How does an antibody grip a helical surface where small hydrophobic patches lie among many charged and polar side chains? That was the problem on this phasin family protein from Rhodobacterales, where A52 and V65 share a site with E48, K51 and E68, next to a polar stretch running from R37 to Q44. All structures and binding changes here are computer predictions, not lab measurements.

Target: MGRSKTDTGAGSATATTMAGGPEAMRAWQAVFSESTRFISDRLQQDLETQKAMLACKTPAELLQVQAEFYKTAMDQYAKEAAHLYELMSKATESSLKQAGTAFSRGYDDVPL

Starting antibody Fv: VH: EVKLQESGPSLVKPSQTLSLTCSVTGDSITYGRWSWIRQFPGNRLEYMGFVQYARYAEYNPSLKSRISITRDTSKNQYYLDLNSVTTEDTAVYYCANNRLEYWGQGTTVTVSS VL: DIELTQSPATLSVTPGNSVSISCRASQSVELLLGIHLLFWYQQKSHESPRLLIKYANELESGIPSRFSGSGSGTDFTLSINSVETEDLAVYFCQQSYDDPWTFGGGTKLEIK

Here is the predicted structure of the unmutated complex.
Amino acid sequence: MGRSKTDTGAGSATATTMAGGPEAMRAWQAVFSESTRFISDRLQQDLETQKAMLACKTPAELLQVQAEFYKTAMDQYAKEAAHLYELMSKATESSLKQAGTAFSRGYDDVPL
Amino acid sequence: EVKLQESGPSLVKPSQTLSLTCSVTGDSITYGRWSWIRQFPGNRLEYMGFVQYARYAEYNPSLKSRISITRDTSKNQYYLDLNSVTTEDTAVYYCANNRLEYWGQGTTVTVSS
Amino acid sequence: DIELTQSPATLSVTPGNSVSISCRASQSVELLLGIHLLFWYQQKSHESPRLLIKYANELESGIPSRFSGSGSGTDFTLSINSVETEDLAVYFCQQSYDDPWTFGGGTKLEIK
């Protein structure tokens, strides 16, 4: 092909970047999978905590269950936020890498 | 990395109490549910029960009158007590974390006169 | 109690072939929106059970991709594509939907 695969130049390179290549797609799939896992884990723990709260016989027991629940949840949300940030950063870097590659090819082929 | 290790006697006489300790490293037992599971000869697994929070525990109904699971957060250990054992309680006993993701190596307990 | 029925009890296979192991629950183990509290474990001789599959279909970190899980509601399947000799083990399903948590009776995989 004498013309670039990106006959629309910047538009084609941008579309490839935004849709992502195989590397970028796998990176965003990792973000989705981790998010689903975390939601599933949190939902199960929330339901287990509801059972524990219903089993409480005194206000002191209830407060203790709530305190331990909150400490666990806060720790898990903090760790998950850091984990997701790392995964999203990798996905963003993969998307930008694909954009740079596609843009460079399209740019080189586009007549000025 | 979470590690669990069972300890206790390998031989217990009928009618006595089986007492086991699970020592946990790499995570705090203060949070989440901490489980005991046993495996009979022939591979059948039975979930025995758990401890969660300061004193909340639930037990398999098949064991409810004989079993107690407690914890000591200062030692990061939790315990199994099974009363009035019989030869049918001969099994490998495991401790495991909240999601049964990490298991101890197991300890074989034989109940025999 | 939720009863988990595994079949077959014993399975013999030549390395390189694929197998499937069934787990049927006496009631649904679906928590929410396709999230199933059904788990698969591998136990090799003289070892503790090892988690393979979470939430019916999520591969645990570090587990070979030849393992996969599927199913919904009450019917679940563990699949092993291209069985290897190190896959000699007993396989268990386990539910965390309702207390007491229960295990399937196990499926012994033998390598011919």

H: and L: mark the binder's heavy and light chains, each numbered sequentially; target residues have no prefix. Each trial was made on the current lead and compared with it.

Trial 1 combined H:Y53N (CDR-H2), H:N98Y (CDR-H3) and L:I35Y (CDR-L1), and scored below the start. H:Y53 had hydrogen-bonded to T49 and packed against A52, V65 and E68, L:I35 had touched S40, and H:N98 had no stable partner. The variant gave no reliable pose, leaving the cause unclear.

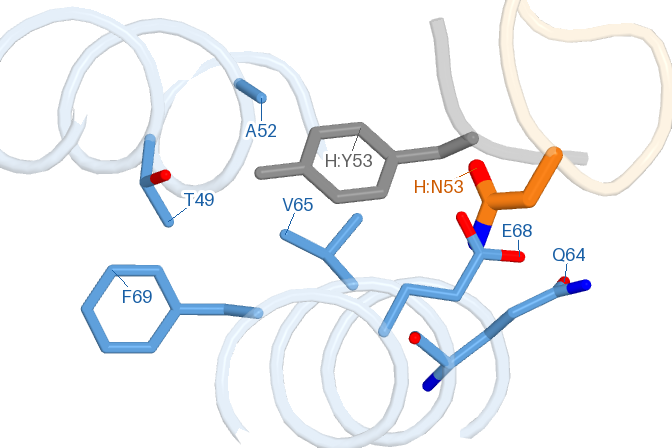
H:Y53N overlaid on the earlier pose near T49, A52, V65 and E68, with the old side chain gray, the new orange and target residues blue. Dashes in these pictures mark polar contacts in a single prediction; the text follows the consensus of the predictions, so the two can differ.

Trial 2, H:Y31R (CDR-H1) with H:Y53L, was predicted to be harmless but no improvement. Arginine traded tyrosine's packing on E68 and K71 for a salt bridge to D75, though it approached the like-charged K79. Leucine lay against T49, V65 and E68 without the hydrogen bond. Gains and losses may have cancelled.

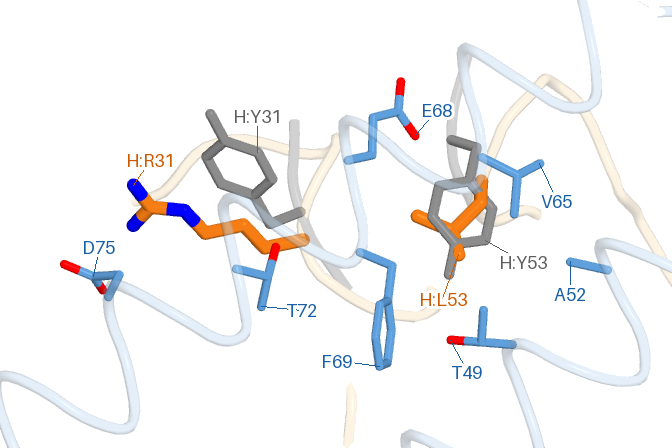
H:Y53L and H:Y31R among T49, V65, E68, T72 and D75.

In trial 3, H:Y53G alone was predicted to diminish binding. No dependable pose emerged, suggesting that the patch around T49 and V65 needed a side chain to cover it.

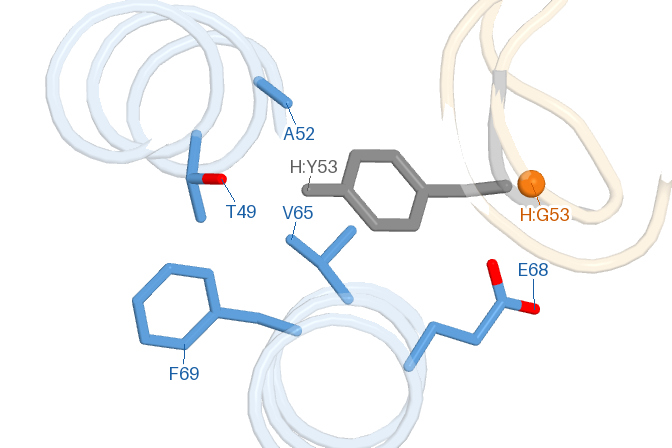
H:Y53G overlaid on the earlier pose beside T49, A52, V65 and E68.

Trial 4, L:I35V, was predicted to boost binding and became the current lead. Isoleucine had packed only on S40, whereas valine reached T36 and R37 too. Elsewhere, H:T30 gained E68 and L:L32 lost L43. The shorter side chain may have let the loop settle closer to the helix.

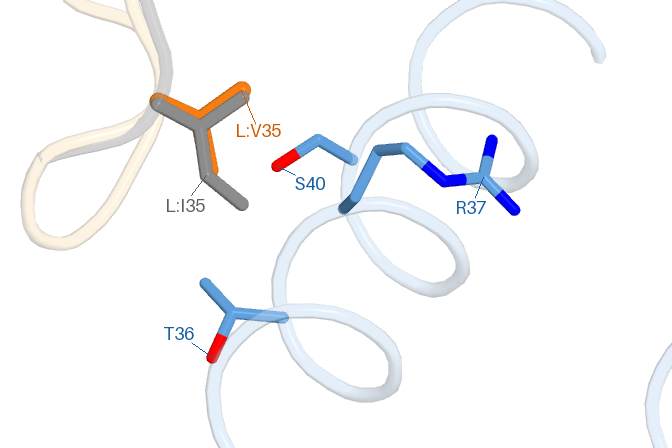
L:I35V beside T36, R37 and S40, with the old binder overlaid on the new pose.

Trial 5 brought together H:R33Y (CDR-H1), H:Y56F (CDR-H2) and L:L33M (CDR-L1), and scored far below the current lead. H:R33 had formed a salt bridge with E48, H:Y56 had covered K51, A52 and A55, and L:L33 had grazed T36. Losing the salt bridge is a plausible cause, but there was no trustworthy pose to check.

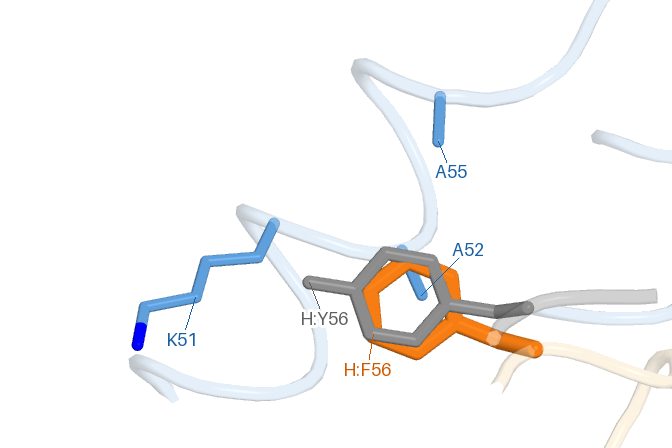
H:Y56F near K51, A52 and A55.

Trial 6 paired L:L37R (CDR-L1) with L:Y97L (CDR-L3); the variant was predicted to bind better, and both were kept. L:L37 had simply rested on Q44, while arginine added hydrogen bonds to S40 and Q44 and a salt bridge to D41. At L:97, a glancing contact with Q44 became a backbone hydrogen bond. A long, positive hydrogen-bond donor suits this polar cluster, although neither substitution was tested alone.

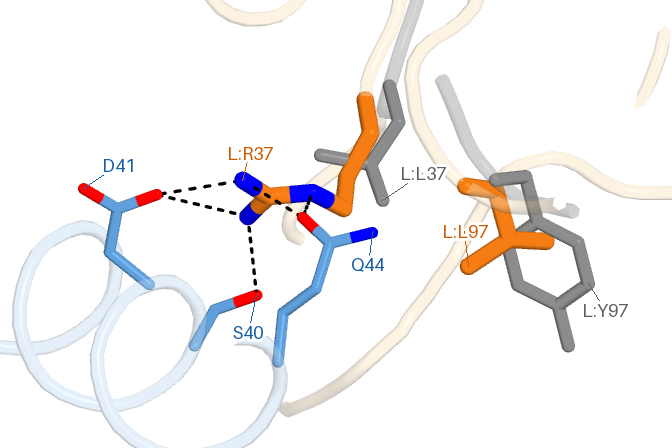
L:L37R and L:Y97L with S40, D41 and Q44.

In trial 7, L:Y55L (CDR-L2) was predicted to be harmful. Leucine kept the packing on R37 but could not replace tyrosine's hydrogen bond to D41. L:L31 and L:L32 also lost contacts, so the cost may have been spread across the light chain.

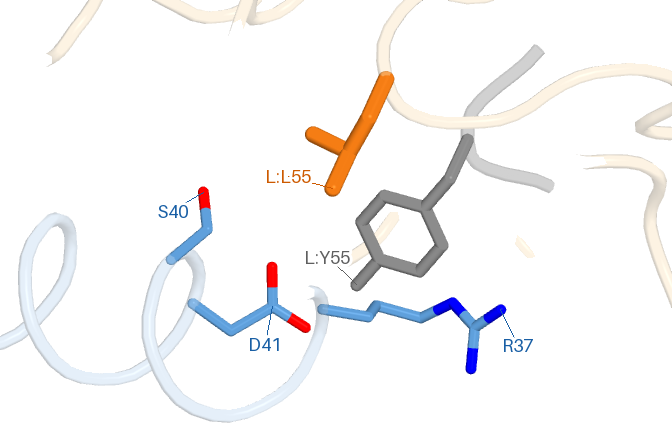
L:Y55L beside R37, S40 and D41.

Trial 8, H:Y31T with L:Y55P, scored level with the current lead and was not adopted. Threonine kept K71 but lost E68, and proline only brushed R37. The D41 hydrogen bond disappeared here too, so it was evidently not indispensable. A new hydrogen bond from H:T30 to K71 may have compensated.

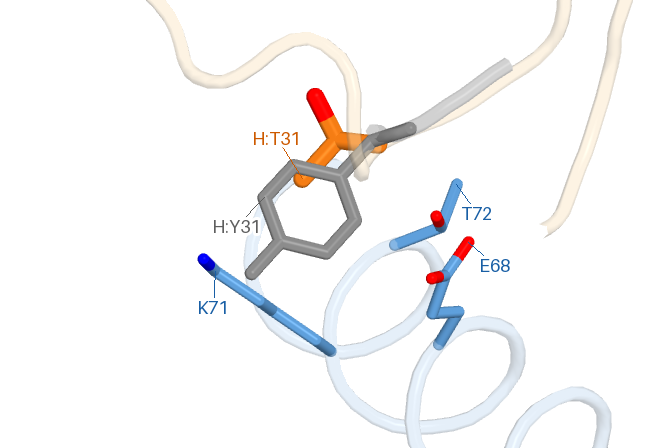
H:Y31T near E68, K71 and T72.

The trial 9 variant, carrying H:R55E (CDR-H2) with L:L31Q and L:L33G (both CDR-L1), was predicted to bind much worse. The charge reversal removed a salt bridge to E61 and could have repelled that glutamate. Glutamine hydrogen-bonded to S40 and Q44 but gave up leucine's packing on L43. Glycine, replacing a leucine with no stable contact, skimmed T36 and may have loosened the loop.

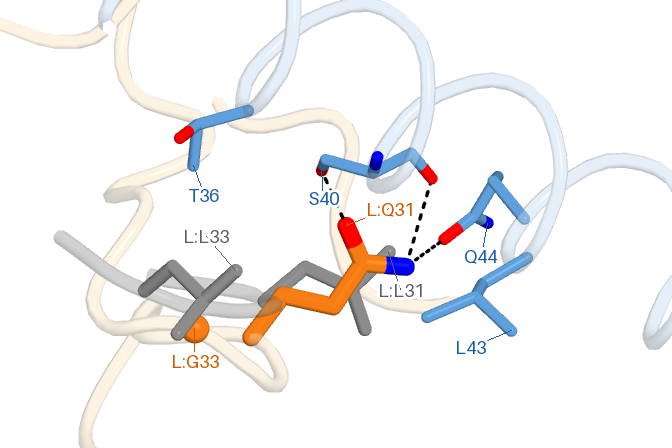
L:L31Q and L:L33G with T36, S40, L43 and Q44.

Trial 10 combined H:Q52F (CDR-H2), H:Y53F and L:L31N, and scored above the current lead, which it replaced. H:Q52 had hardly reached E48, but phenylalanine packed against Q45, E48, T49 and A52. H:F53 gave up the T49 hydrogen bond and the A52 contact, kept its packing on T49, V65, E68 and F69, and added T72. L:N31 traded packing for a hydrogen bond to S40, and H:T30 gained a backbone hydrogen bond to T72. Two adjacent rings plausibly buried more nonpolar surface, though the credit belongs to the set.

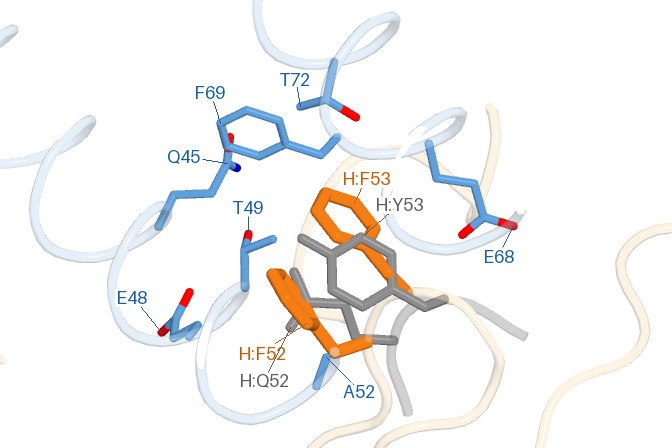
H:Y53F and H:Q52F among Q45, E48, T49, A52, E68, F69 and T72.

In trial 11, H:F53I with L:L97H was predicted to diminish binding sharply. Of the ring's partners, isoleucine retained only V65, and histidine lost a faint contact with Q44. A beta-branched side chain probably could not span the patch.

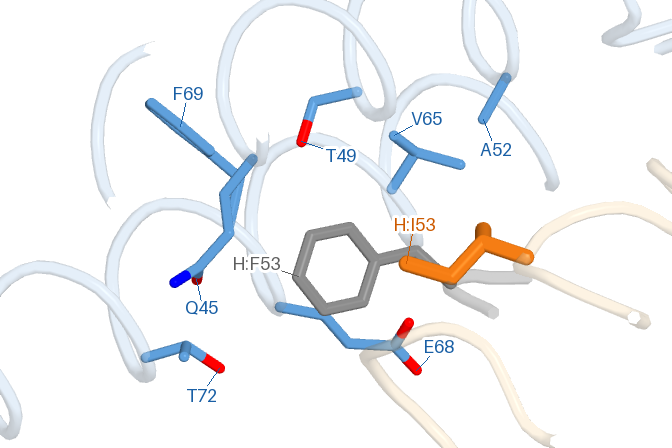
H:F53I near T49, V65, E68, F69 and T72.

Trial 12, H:Y31S, was predicted to be harmless, and the current lead stayed. Tyrosine had packed on K71, T72 and D75, while serine only grazed Q45, T72 and Q76. Elsewhere, L:D99 gained a salt bridge to K51 and L:N57 lost its hydrogen bond to R37. Despite its contacts, this tyrosine apparently contributed little.

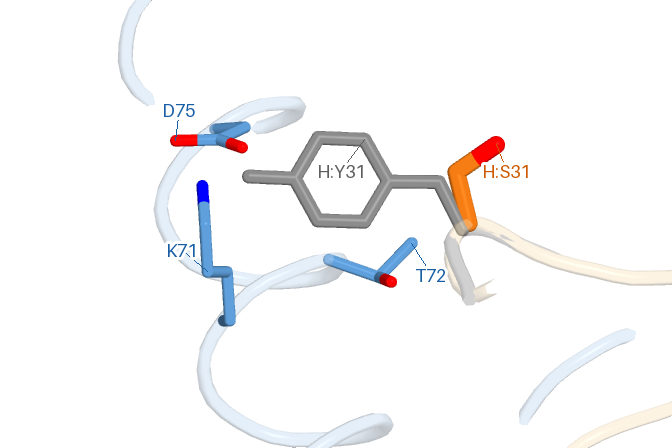
H:Y31S beside K71, T72 and D75.

Trial 13, H:G32S (CDR-H1) with H:F53L, scored far below the current lead. Serine lost glycine's light contacts with Q45 and T72. Leucine held V65, E68 and F69 but not T49 or T72, and the H:T30 backbone hydrogen bond vanished. Leucine had been tolerated at H:53 in trial 2, so either the serine was costly or the ring mattered more beside H:F52.

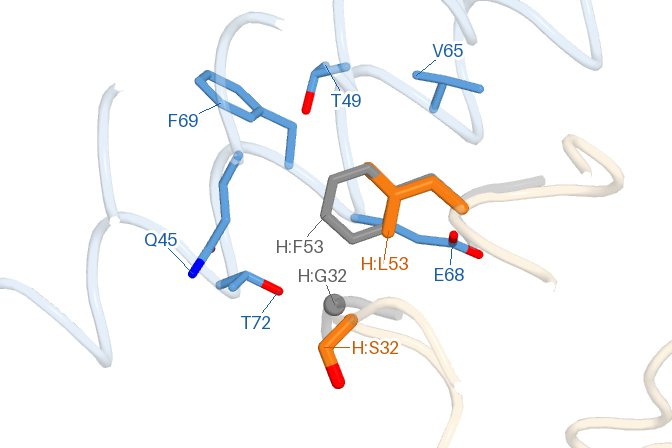
H:F53L and H:G32S with Q45, T49, V65, E68, F69 and T72.

For trial 14, H:T30Y (CDR-H1) and H:E58T (CDR-H2) were together predicted to be harmful. Tyrosine kept E68 and added K71 but lost the backbone hydrogen bond to T72, while threonine gave up the salt bridge to K51. The extra packing seemingly did not pay for those polar links.

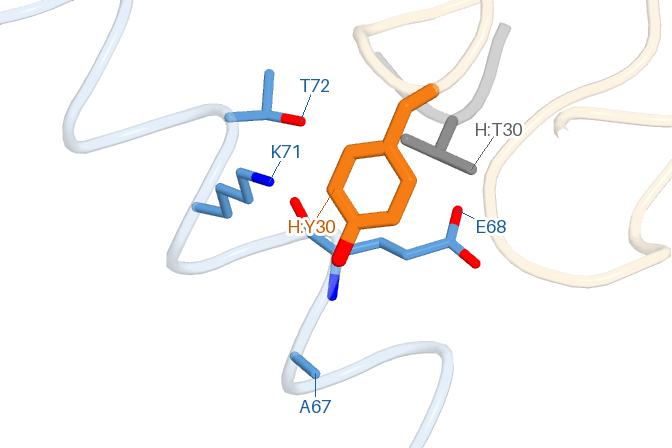
H:T30Y near E68, K71 and T72.

With H:Y31W and L:R37K, the trial 15 variant was predicted to bind far worse. Lysine reproduced arginine's bonds to S40, D41 and Q44. Tryptophan left K71 and D75 to lie on T72 and Q76, and H:T30, H:F52 and H:A54 each lost a contact. That hints that the bulky ring displaced the heavy-chain loops, without clearing the lysine.

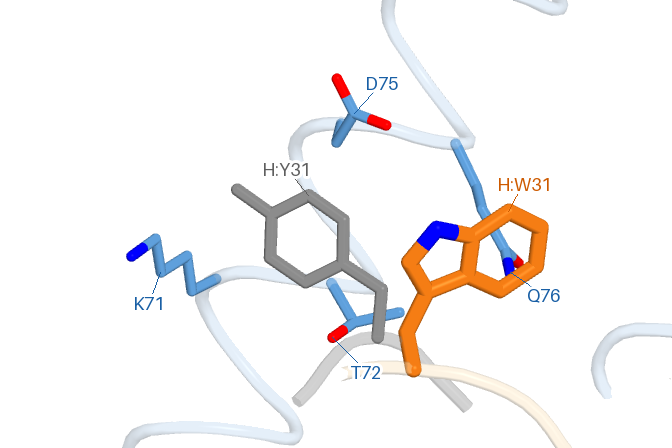
H:Y31W among K71, T72, D75 and Q76.

Trial 16, H:Y56E with L:N57E (CDR-L2), was predicted to be very harmful. H:Y56 had covered K51, A52 and A55, and L:N57 had hydrogen-bonded to R37. Although each glutamate replaced a residue facing a positive charge, no credible pose resulted. Putting a carboxylate over two alanines may have been costly.

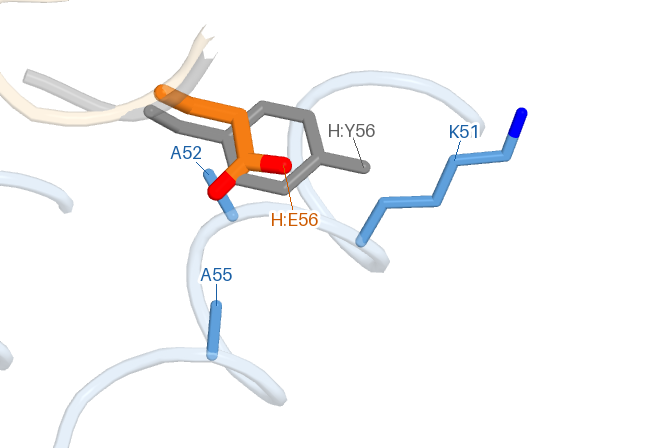
H:Y56E near K51, A52 and A55.

Trial 17 introduced H:Y31W, H:Y56W and H:R99W (CDR-H3), and scored far below the current lead. H:W31 shifted onto Q45, E68, F69 and T72, H:W56 kept tyrosine's partners, and H:W99 packed on D41, Q44 and Q45, where arginine had just skimmed D41. However, H:F52 lost Q45 and T49, and H:T30 lost its hydrogen bond. The added bulk may have disrupted better contacts than it made.

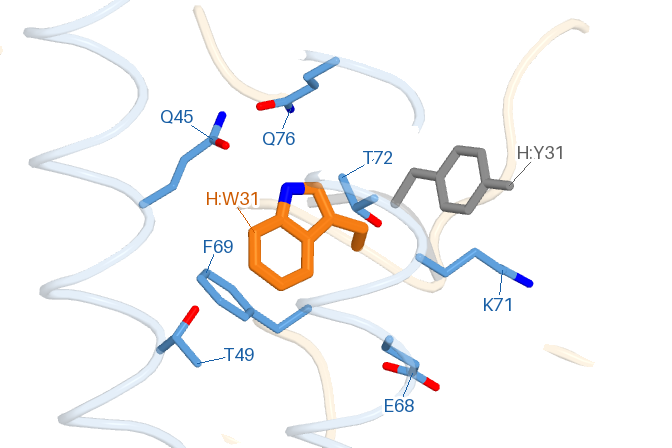
H:Y31W among Q45, E68, F69, K71 and T72.

The best design overall came from trial 10 and carried H:Q52F, H:Y53F, L:L31N, L:I35V, L:L37R and L:Y97L. It was predicted to bind far better than the start, with a confidently modelled interface.

Final design: VH: EVKLQESGPSLVKPSQTLSLTCSVTGDSITYGRWSWIRQFPGNRLEYMGFVFFARYAEYNPSLKSRISITRDTSKNQYYLDLNSVTTEDTAVYYCANNRLEYWGQGTTVTVSS VL: DIELTQSPATLSVTPGNSVSISCRASQSVENLLGVHRLFWYQQKSHESPRLLIKYANELESGIPSRFSGSGSGTDFTLSINSVETEDLAVYFCQQSLDDPWTFGGGTKLEIK

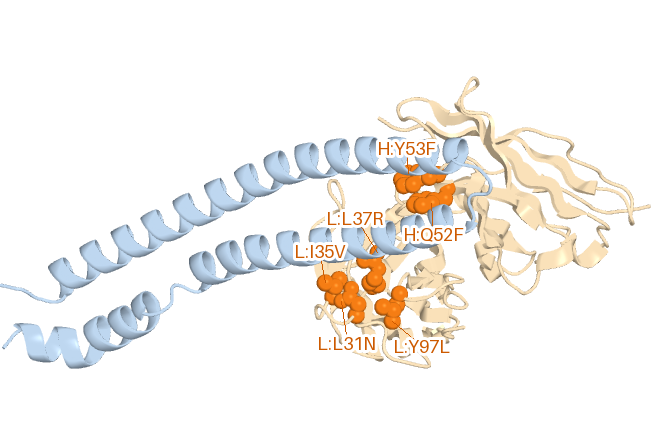
The final complex, with the target pale blue, the binder pale orange and side chains that differ from the start as orange spheres.

For this target, the predictions favor aromatic cover over T49, A52, V65 and F69, supplied by phenylalanines at H:52 and H:53, with H:Y56 lying over K51 and A55. Around that patch, they favor keeping the salt bridges from H:R33 to E48, H:E58 to K51 and framework H:R71 to E68, along with the H:T30 backbone hydrogen bond, though none was tested in isolation. On the light-chain side, they favor a compact valine at L:35, arginine at L:37 for S40, D41 and Q44, and tyrosine over leucine at L:55.

H:31 tolerated serine, and arginine or threonine in combinations, but both variants with tryptophan there scored far lower. The predictions also argue against glycine at H:53. Less certainly, since these came with other substitutions, they disfavor replacing H:F53 with an aliphatic residue, putting glutamate at H:55 or H:56, and adding bulk that pulls H:F52 away from the helix.